# Substitutions in a minibinder against a Streptomyces DUF402 protein

The target was a DUF402 domain-containing protein from Streptomyces.

Target sequence: MHDIIATTPDGRFRVRLVPDEDAINPREDFDHLAHVLTIDTHGGWYAPIDKDGGPLADAWERVSWNRWQGIETFTRWARIYHNAIVIESRPERGPVSLWYLLGEDAEDLGILPEAYLDAERAEYQAWAEGDVYGYVVEQAVDWVRADDPQETRSDWEEVDSCWGHYGFEWAVAAAREALDRHTATALVA

Starting binder sequence: MDKEELEKYIPFVEEILKNYGGDKVELKEALEEALKKAGEPKVLTIPQVVYLVRKVVKKQNAENQ

Backbone model:
């Protein structure tokens, strides 16, 4: 189902959102700084997010026997000894996991670790939930038959598209901005 | 997208990083805005942006030796 998000007041441009069926799993792409410990697959109903838990996996295994206190102990230990940030993810549909970012890795790239870690988690979760979109900007195009110029009809022609927007609200915002750009360009003529 | 195709965006990242002191998540938005202005809108995943930043930082460190 393709949803029209907005149409210009003159009716000459519109923008639609389309699910991005070719979206890639961010955990299987290039370089990610976050590490993930999958701690509850709900009896195997969900697959683990990553194959391994990264450089702190052994430490987690030592405390994982008591999940409630193990998470607290691991988080405090990681913060003290690795200057790490740890967040817990408990999505409605997906495994329970711990996402962490080592302080050294954040410092090497000059990033704000809490904002970055949450962004990496959110991008993955959008992918995991099928919440990735492209926008398609269309222009109304009137044309006439070559053998009967008085007969006209209108179609919609794609004039722009952009794919890989992880998250519906982000995709809607990008779509509206794209529509505004094409509307402004058309007014210059 | 393979690495060679992604590396075409390195000059954009280099230009942004010359004057940039903010969060690298905001760098993704800045890069995407620059690509829109160049007429080639593109959305990159966070891992793709991290790859590009690492390449630029590594290149700059080599040039300072």
């Amino acid at each position: 189902m393709h949803d029209i998000i907005a149409t210009t007041p003159d009716g000459r441009f519109r923008v639609r959102l389309v699910p991005d069926e070719d979206a890639i799993n961010p955990r299987e792409d290039f370089d990610h700084l976050a590490h993930v410990l999958t701690i509850d697959t709900h009896g195997g109903w969900y697959a683990p997010i990553d194959k391994d838990g990264g450089p702190l996996a052994d430490a987690w295994e030592r405390v994982s026997w008591n999940r409630w206190q193990g998470i607290e102990t691991f988080t405090r230990w990681a913060r003290i000894y690795h200057n790490a940030i740890v967040i817990e993810s408990r999505p409605e549909r997906g495994p329970v996991s711990l996402w962490y970012l080592l302080g050294e890795d954040a410092e090497d790239l000059g990033i704000l670790p809490e904002a970055y870690l949450d962004a990496e988690r959110a991008e993955y979760q959008a992918w995991a939930e099928g919440d990735v979109y492209g926008y398609v900007v269309e222009q109304a195009v009137d044309w006439v038959r070559a053998d009967d110029p008085q007969e006209t009809r209108s179609d919609w022609e794609e004039v722009d598209s952009c794919w890989g927007h992880y998250g519906f609200e982000w995709a809607v915002a990008a779509a509206r901005e794209a529509l505004d750009r094409h509307t402004a360009t058309a007014l210059v003529a | 997208m393979d690495k060679e195709e992604l590396e075409k965006y390195i000059p954009f990242v280099e230009e942004i990083l010359k004057n940039y002191g903010g969060d690298k998540v905001e760098l993704k938005e800045a890069l995407e805005e620059a690509l829109k202005k160049a007429g080639e809108p593109k959305v990159l995943t966070i891992p793709q942006v991290v790859y590009l930043v690492r390449k630029v930082v590594k290149k700059q460190n080599a040039e300072n030796q």

All structures and outcomes here are a model's predictions, plausible but untested by experiment.

## The surface around target Tyr116

The first round changed binder Lys24 to Ile and Val50 to Gly. Lys24, in helix 2, had rested on target Ile111, and Val50, in helix 3, on target Asp31, Leu33 and Tyr116. Predicted affinity increased, and this became the working design. Ile24 reached both target Ile111 and Tyr116, while Gly50 made little contact. A nonpolar residue at 24 probably suited that hydrophobic patch, though neither substitution was tested alone.

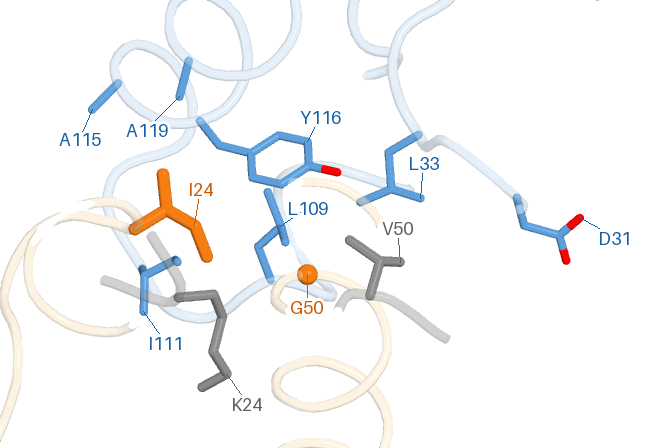
Lys24 to Ile and Val50 to Gly near target Ile111 and Tyr116, with old side chains gray, new ones orange and target residues blue. Each close-up shows one of several predicted models, with close polar atoms joined by dashes; the discussion ignores those that don't recur across predictions.

Next came Gly22 to Leu and Ile46 to Trp. Gly22, in a loop, had grazed target Ile111 and Leu112; Ile46, in helix 3, lay against target Tyr116, Ala119, Glu120 and Glu123. The variant ranked far lower. Trp46 kept those neighbors and added a backbone hydrogen bond to Tyr116, while Leu22 hardly met the target. The contacts do not explain the drop, although the bulky indole may have fitted poorly.

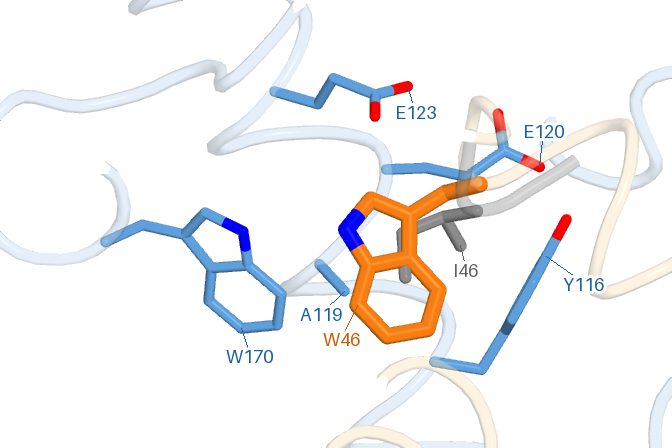
Ile46 to Trp beside target Tyr116, Ala119, Glu120 and Glu123.

Round three paired Ile46 to Leu, on that same target helix, with Glu29 to Asp, where binder helix 2 touched target Trp170. Predicted binding was reduced. Both new residues kept the old partners, suggesting that side-chain branching or reach mattered at one or both sites.

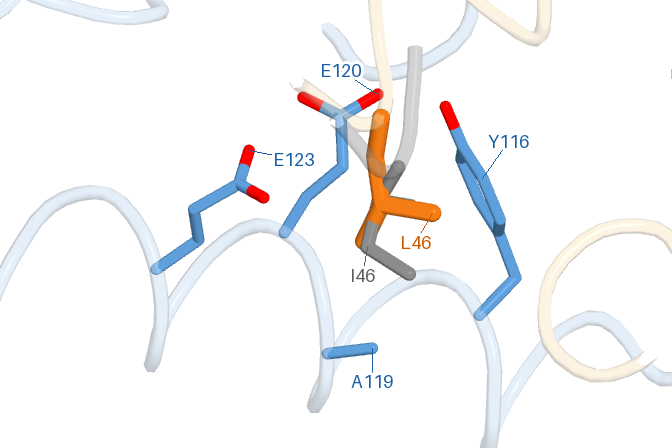
Ile46 to Leu with target Tyr116, Ala119 and Glu123.

## The target helices bearing Glu123 and Arg181

Lys36 to Arg altered a helix 2 residue close to the similarly charged target Arg181. The modelled interaction got stronger, and Arg36 was carried forward. It now lay against Arg181, perhaps because flat guanidinium groups can stack despite their shared charge.

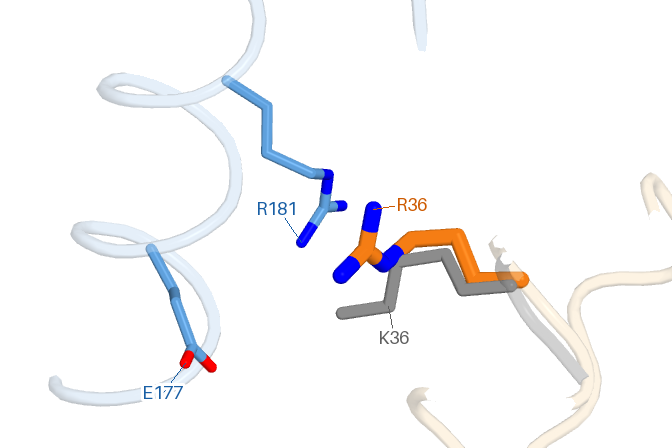
Lys36 to Arg near target Glu177 and Arg181.

Round five combined Leu44 to Arg with Ile46 to Lys. Leu44, in a loop, had only brushed target Glu123, whereas Ile46 pressed against it and formed a backbone hydrogen bond with it. Predicted affinity decreased sharply. The binder could not be placed reliably, leaving no new contacts to interpret.

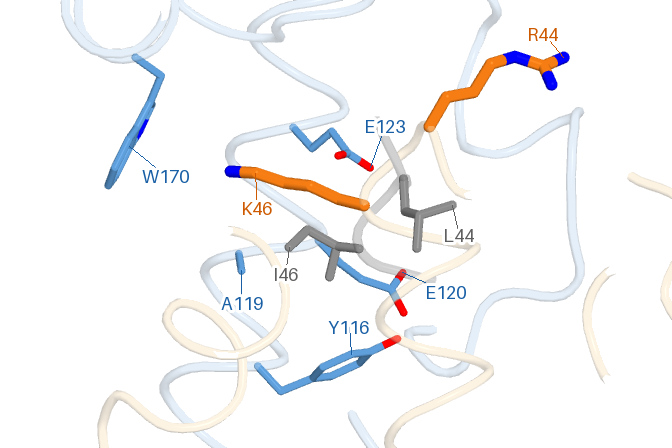
Leu44 to Arg and Ile46 to Lys, overlaid on the earlier pose near target Tyr116 and Glu123.

Ile46 to Lys was then made alone, facing the target stretch from Tyr116 to Glu123. It was far inferior by the score, again without a dependable pose, so this substitution sufficed for a large loss. Despite its two glutamates, the site apparently favored a nonpolar side chain, perhaps because partly burying a charge is costly.

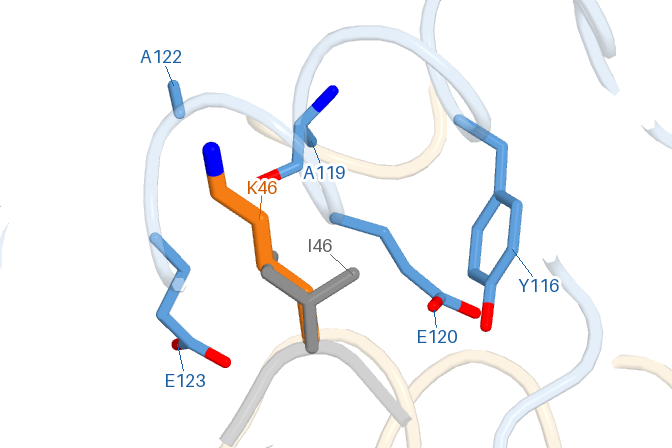
Ile46 to Lys, overlaid on the earlier pose beside target Tyr116, Glu120 and Glu123.

Round seven joined Ile46 to Lys with Tyr51 to Val, at a helix 3 position that had leaned on target Phe30. The pair ranked far below the working design, and its placement was uncertain. Since Lys46 alone had behaved similarly, little could be learned about Val51.

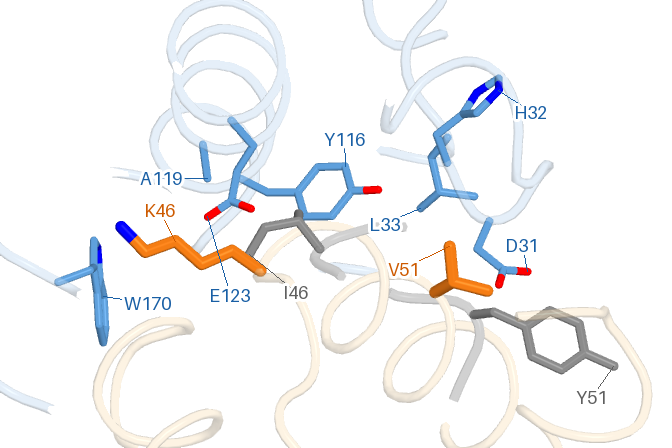
Ile46 to Lys and Tyr51 to Val with target Asp31, Tyr116 and Glu123.

Glu29 to Lys reversed the charge of the binder residue touching target Trp170. Predicted binding was essentially unchanged, and Glu29 stayed. Lys29 exchanged the ring contact for a salt bridge to target Glu177, possibly an even trade.

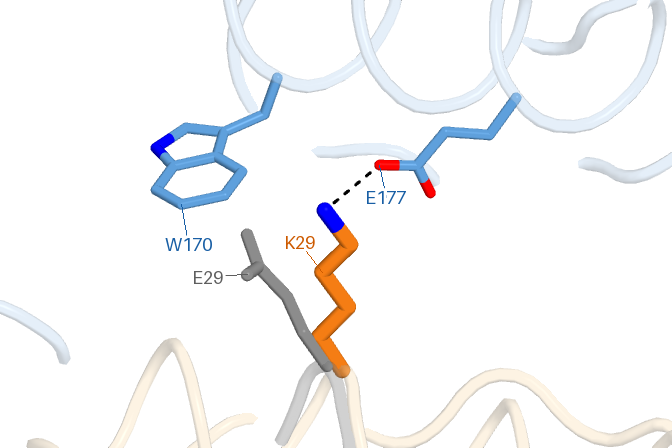
Glu29 to Lys near target Trp170 and Glu177.

## The target loops bearing Phe30 and Ile111

Round nine changed Ile24 to Lys and Gln48 to Glu. Ile24 had covered target Ile111 and Tyr116; Gln48, in helix 3, had touched target Phe30 and hydrogen-bonded to target Asp29. The modelled interaction got much weaker. Lys24 only skimmed the target, and Glu48 kept Phe30 but lost the hydrogen bond. Poorer nonpolar packing and an acid placed near Asp29 could both have contributed.

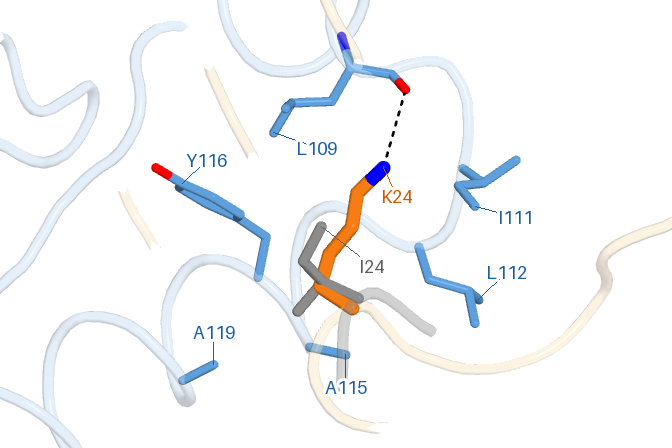
Ile24 to Lys among target Ile111, Leu112, Ala115 and Tyr116.

Ile24 to Lys was also tried with Lys3 to Thr. Lys3, in helix 1, had contacted target Phe30 and formed a salt bridge with target Asp31. Predicted affinity decreased. Thr3 retained Phe30 without the bridge, and Lys24 left its two partners for target Leu109. Both rounds with Lys24 were consistent with a preference for isoleucine, though neither isolated it.

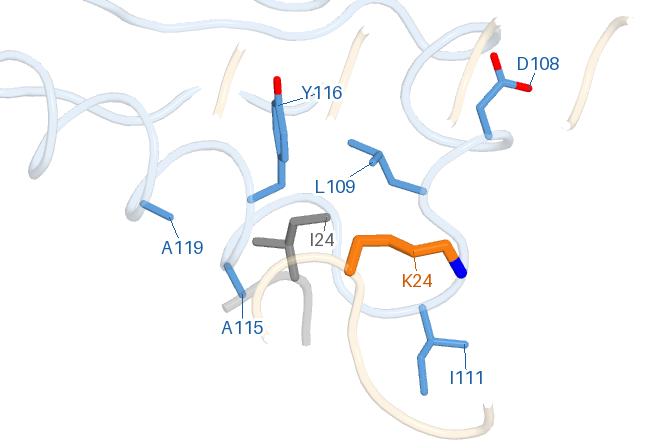
Ile24 to Lys near target Leu109, Ile111 and Tyr116.

## The edges of the interface

Arg36 to Trp replaced the binder side chain lying against target Arg181. This variant ranked lower and was set aside. Trp36 still touched Arg181 and removed the like-charge pairing, so the contacts offer no clear reason.

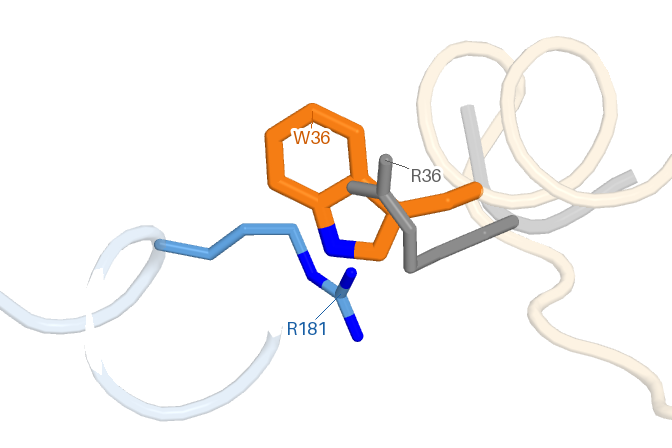
Arg36 to Trp beside target Arg181.

Near the binder's N-terminus, Asp2 to Tyr changed a residue with only a glancing contact to target Phe30. Predicted affinity held about level, and Asp2 was retained. Tyr2 was just as peripheral, which probably made its chemistry unimportant.

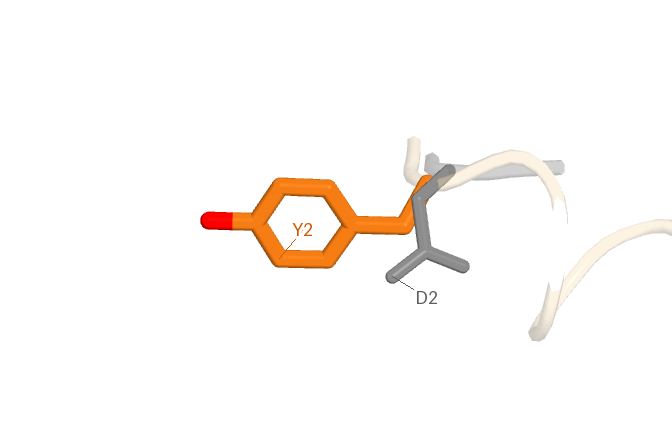
Asp2 to Tyr, with no target residue near enough to draw.

## Along binder helix 3

Round thirteen introduced Asp23 to Asn and Gly50 to Lys. Asp23, in a loop, had scarcely reached target Ala115, and Gly50 had grazed target Leu109 and Tyr116. Predicted binding was greatly reduced, with no trustworthy pose. A long, charged side chain at 50 may have been hard to fit beside those hydrophobic residues, but Asn23 could have contributed.

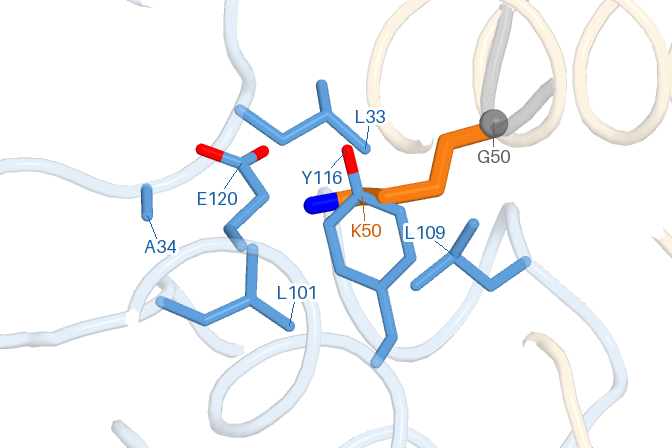
Gly50 to Lys, overlaid on the earlier pose near target Leu33, Leu109 and Tyr116.

Val53 to Ile enlarged a residue just within reach of target Leu109. The ranking hardly moved, so Val53 remained. Ile53 made fuller contact with Leu109, apparently too small a gain to matter.

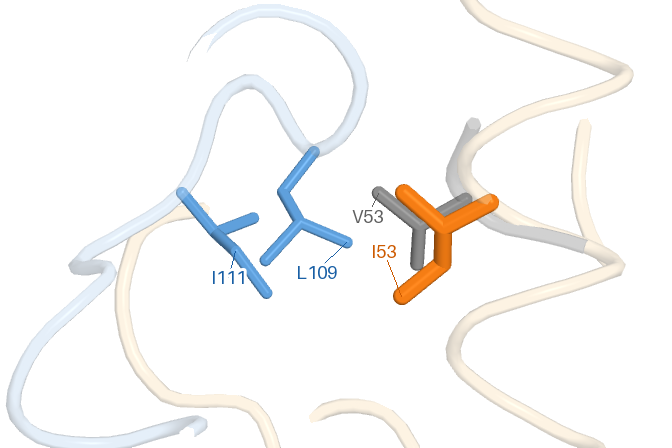
Val53 to Ile beside target Leu109 and Ile111.

Val25 to Phe and Val57 to His followed. Val25, in helix 2, had sat against target Trp170, while Val57 brushed target Asp108 and Leu109. The modelled interaction was about as strong as before, and neither was kept. Phe25 met target Ala119 instead; His57 touched target Gly110 and hydrogen-bonded to the Asp108 backbone. Gains and losses may have cancelled.

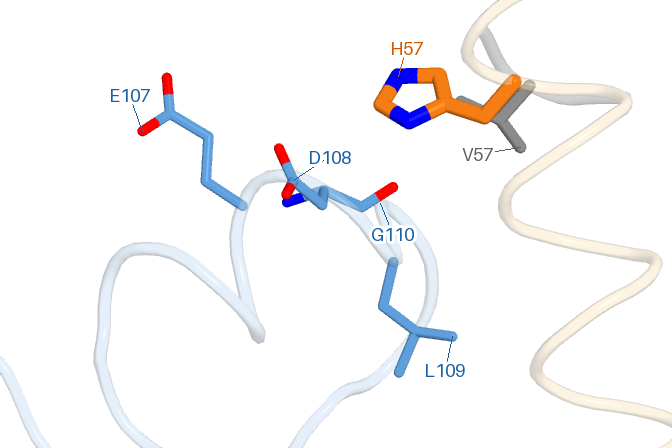
Val57 to His near target Asp108, Leu109 and Gly110.

Round sixteen combined Arg36 to Trp, opposite target Arg181, with Pro47 to Ile, where proline had touched target His32 and Glu120. The pair was superior by the score and became the working design. Trp36 stayed against Arg181, while Ile47 kept proline's partners and added target Pro26, Arg27 and Phe30. Because Trp36 alone had ranked lower, the gain probably came from the broader packing of Ile47, though it was never tested separately.

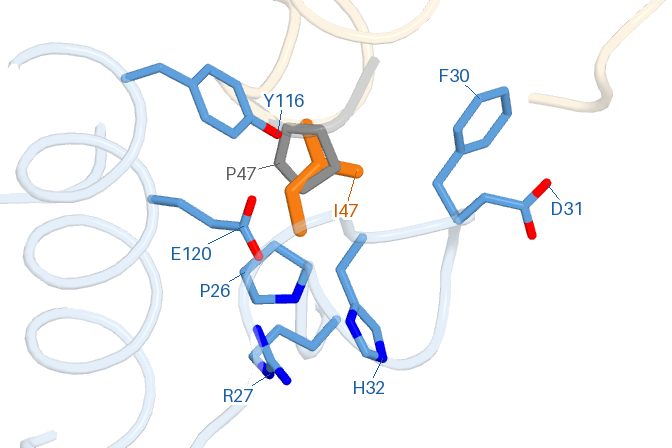
Pro47 to Ile among target Pro26, Arg27, Phe30, His32 and Glu120.

Gln48 to Leu and Gly50 to Met were then made together. Gln48 had rested on target Phe30, and Gly50 still only skirted target Leu109 and Tyr116. Predicted affinity fell steeply, and no reliable arrangement emerged. As with lysine, crowding at 50 was plausible, but the loss of the polar Gln48 could also have been responsible.

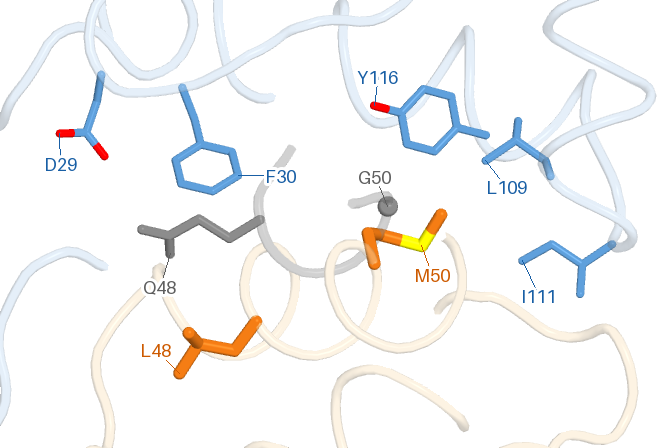
Gln48 to Leu and Gly50 to Met, overlaid on the earlier pose near target Phe30, Leu109 and Tyr116.

## The whole interface

The best design came from round sixteen and ranked far higher than the start. It carried Lys24 to Ile, Lys36 to Trp, Pro47 to Ile and Val50 to Gly.

Final binder sequence: MDKEELEKYIPFVEEILKNYGGDIVELKEALEEALWKAGEPKVLTIIQVGYLVRKVVKKQNAENQ

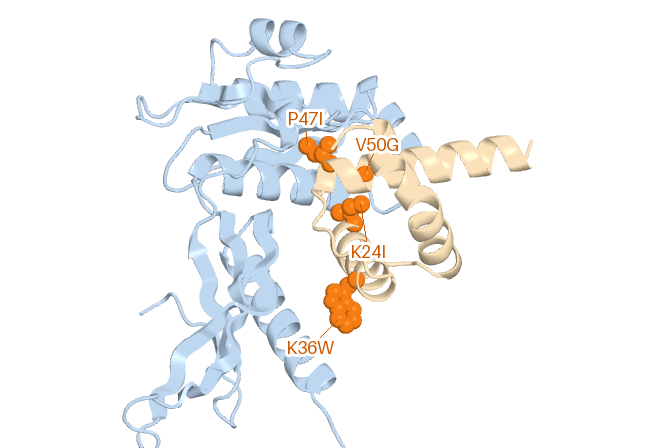
The final complex, with the target pale blue, the binder pale orange and side chains differing from the start as orange spheres.

Overall, the predictions favored branched, nonpolar side chains at three binder positions: Ile46 against the target helix from Tyr116 to Glu123, Ile47 against target Pro26 to His32, and Ile24 on target Ile111 and Tyr116. Paired substitutions also suggested keeping position 50 small, Gln48 beside target Phe30, and a positive Lys3 for target Asp31. At binder position 36, single substitutions favored arginine over both lysine and tryptophan, even though the best design carried Trp36.

The clearest thing to avoid was lysine at 46. Variants with tryptophan or leucine there, or with long side chains at 50, also ranked lower, always alongside a second substitution. The changes tried at binder positions 2, 25, 53 and 57 offered little predicted benefit.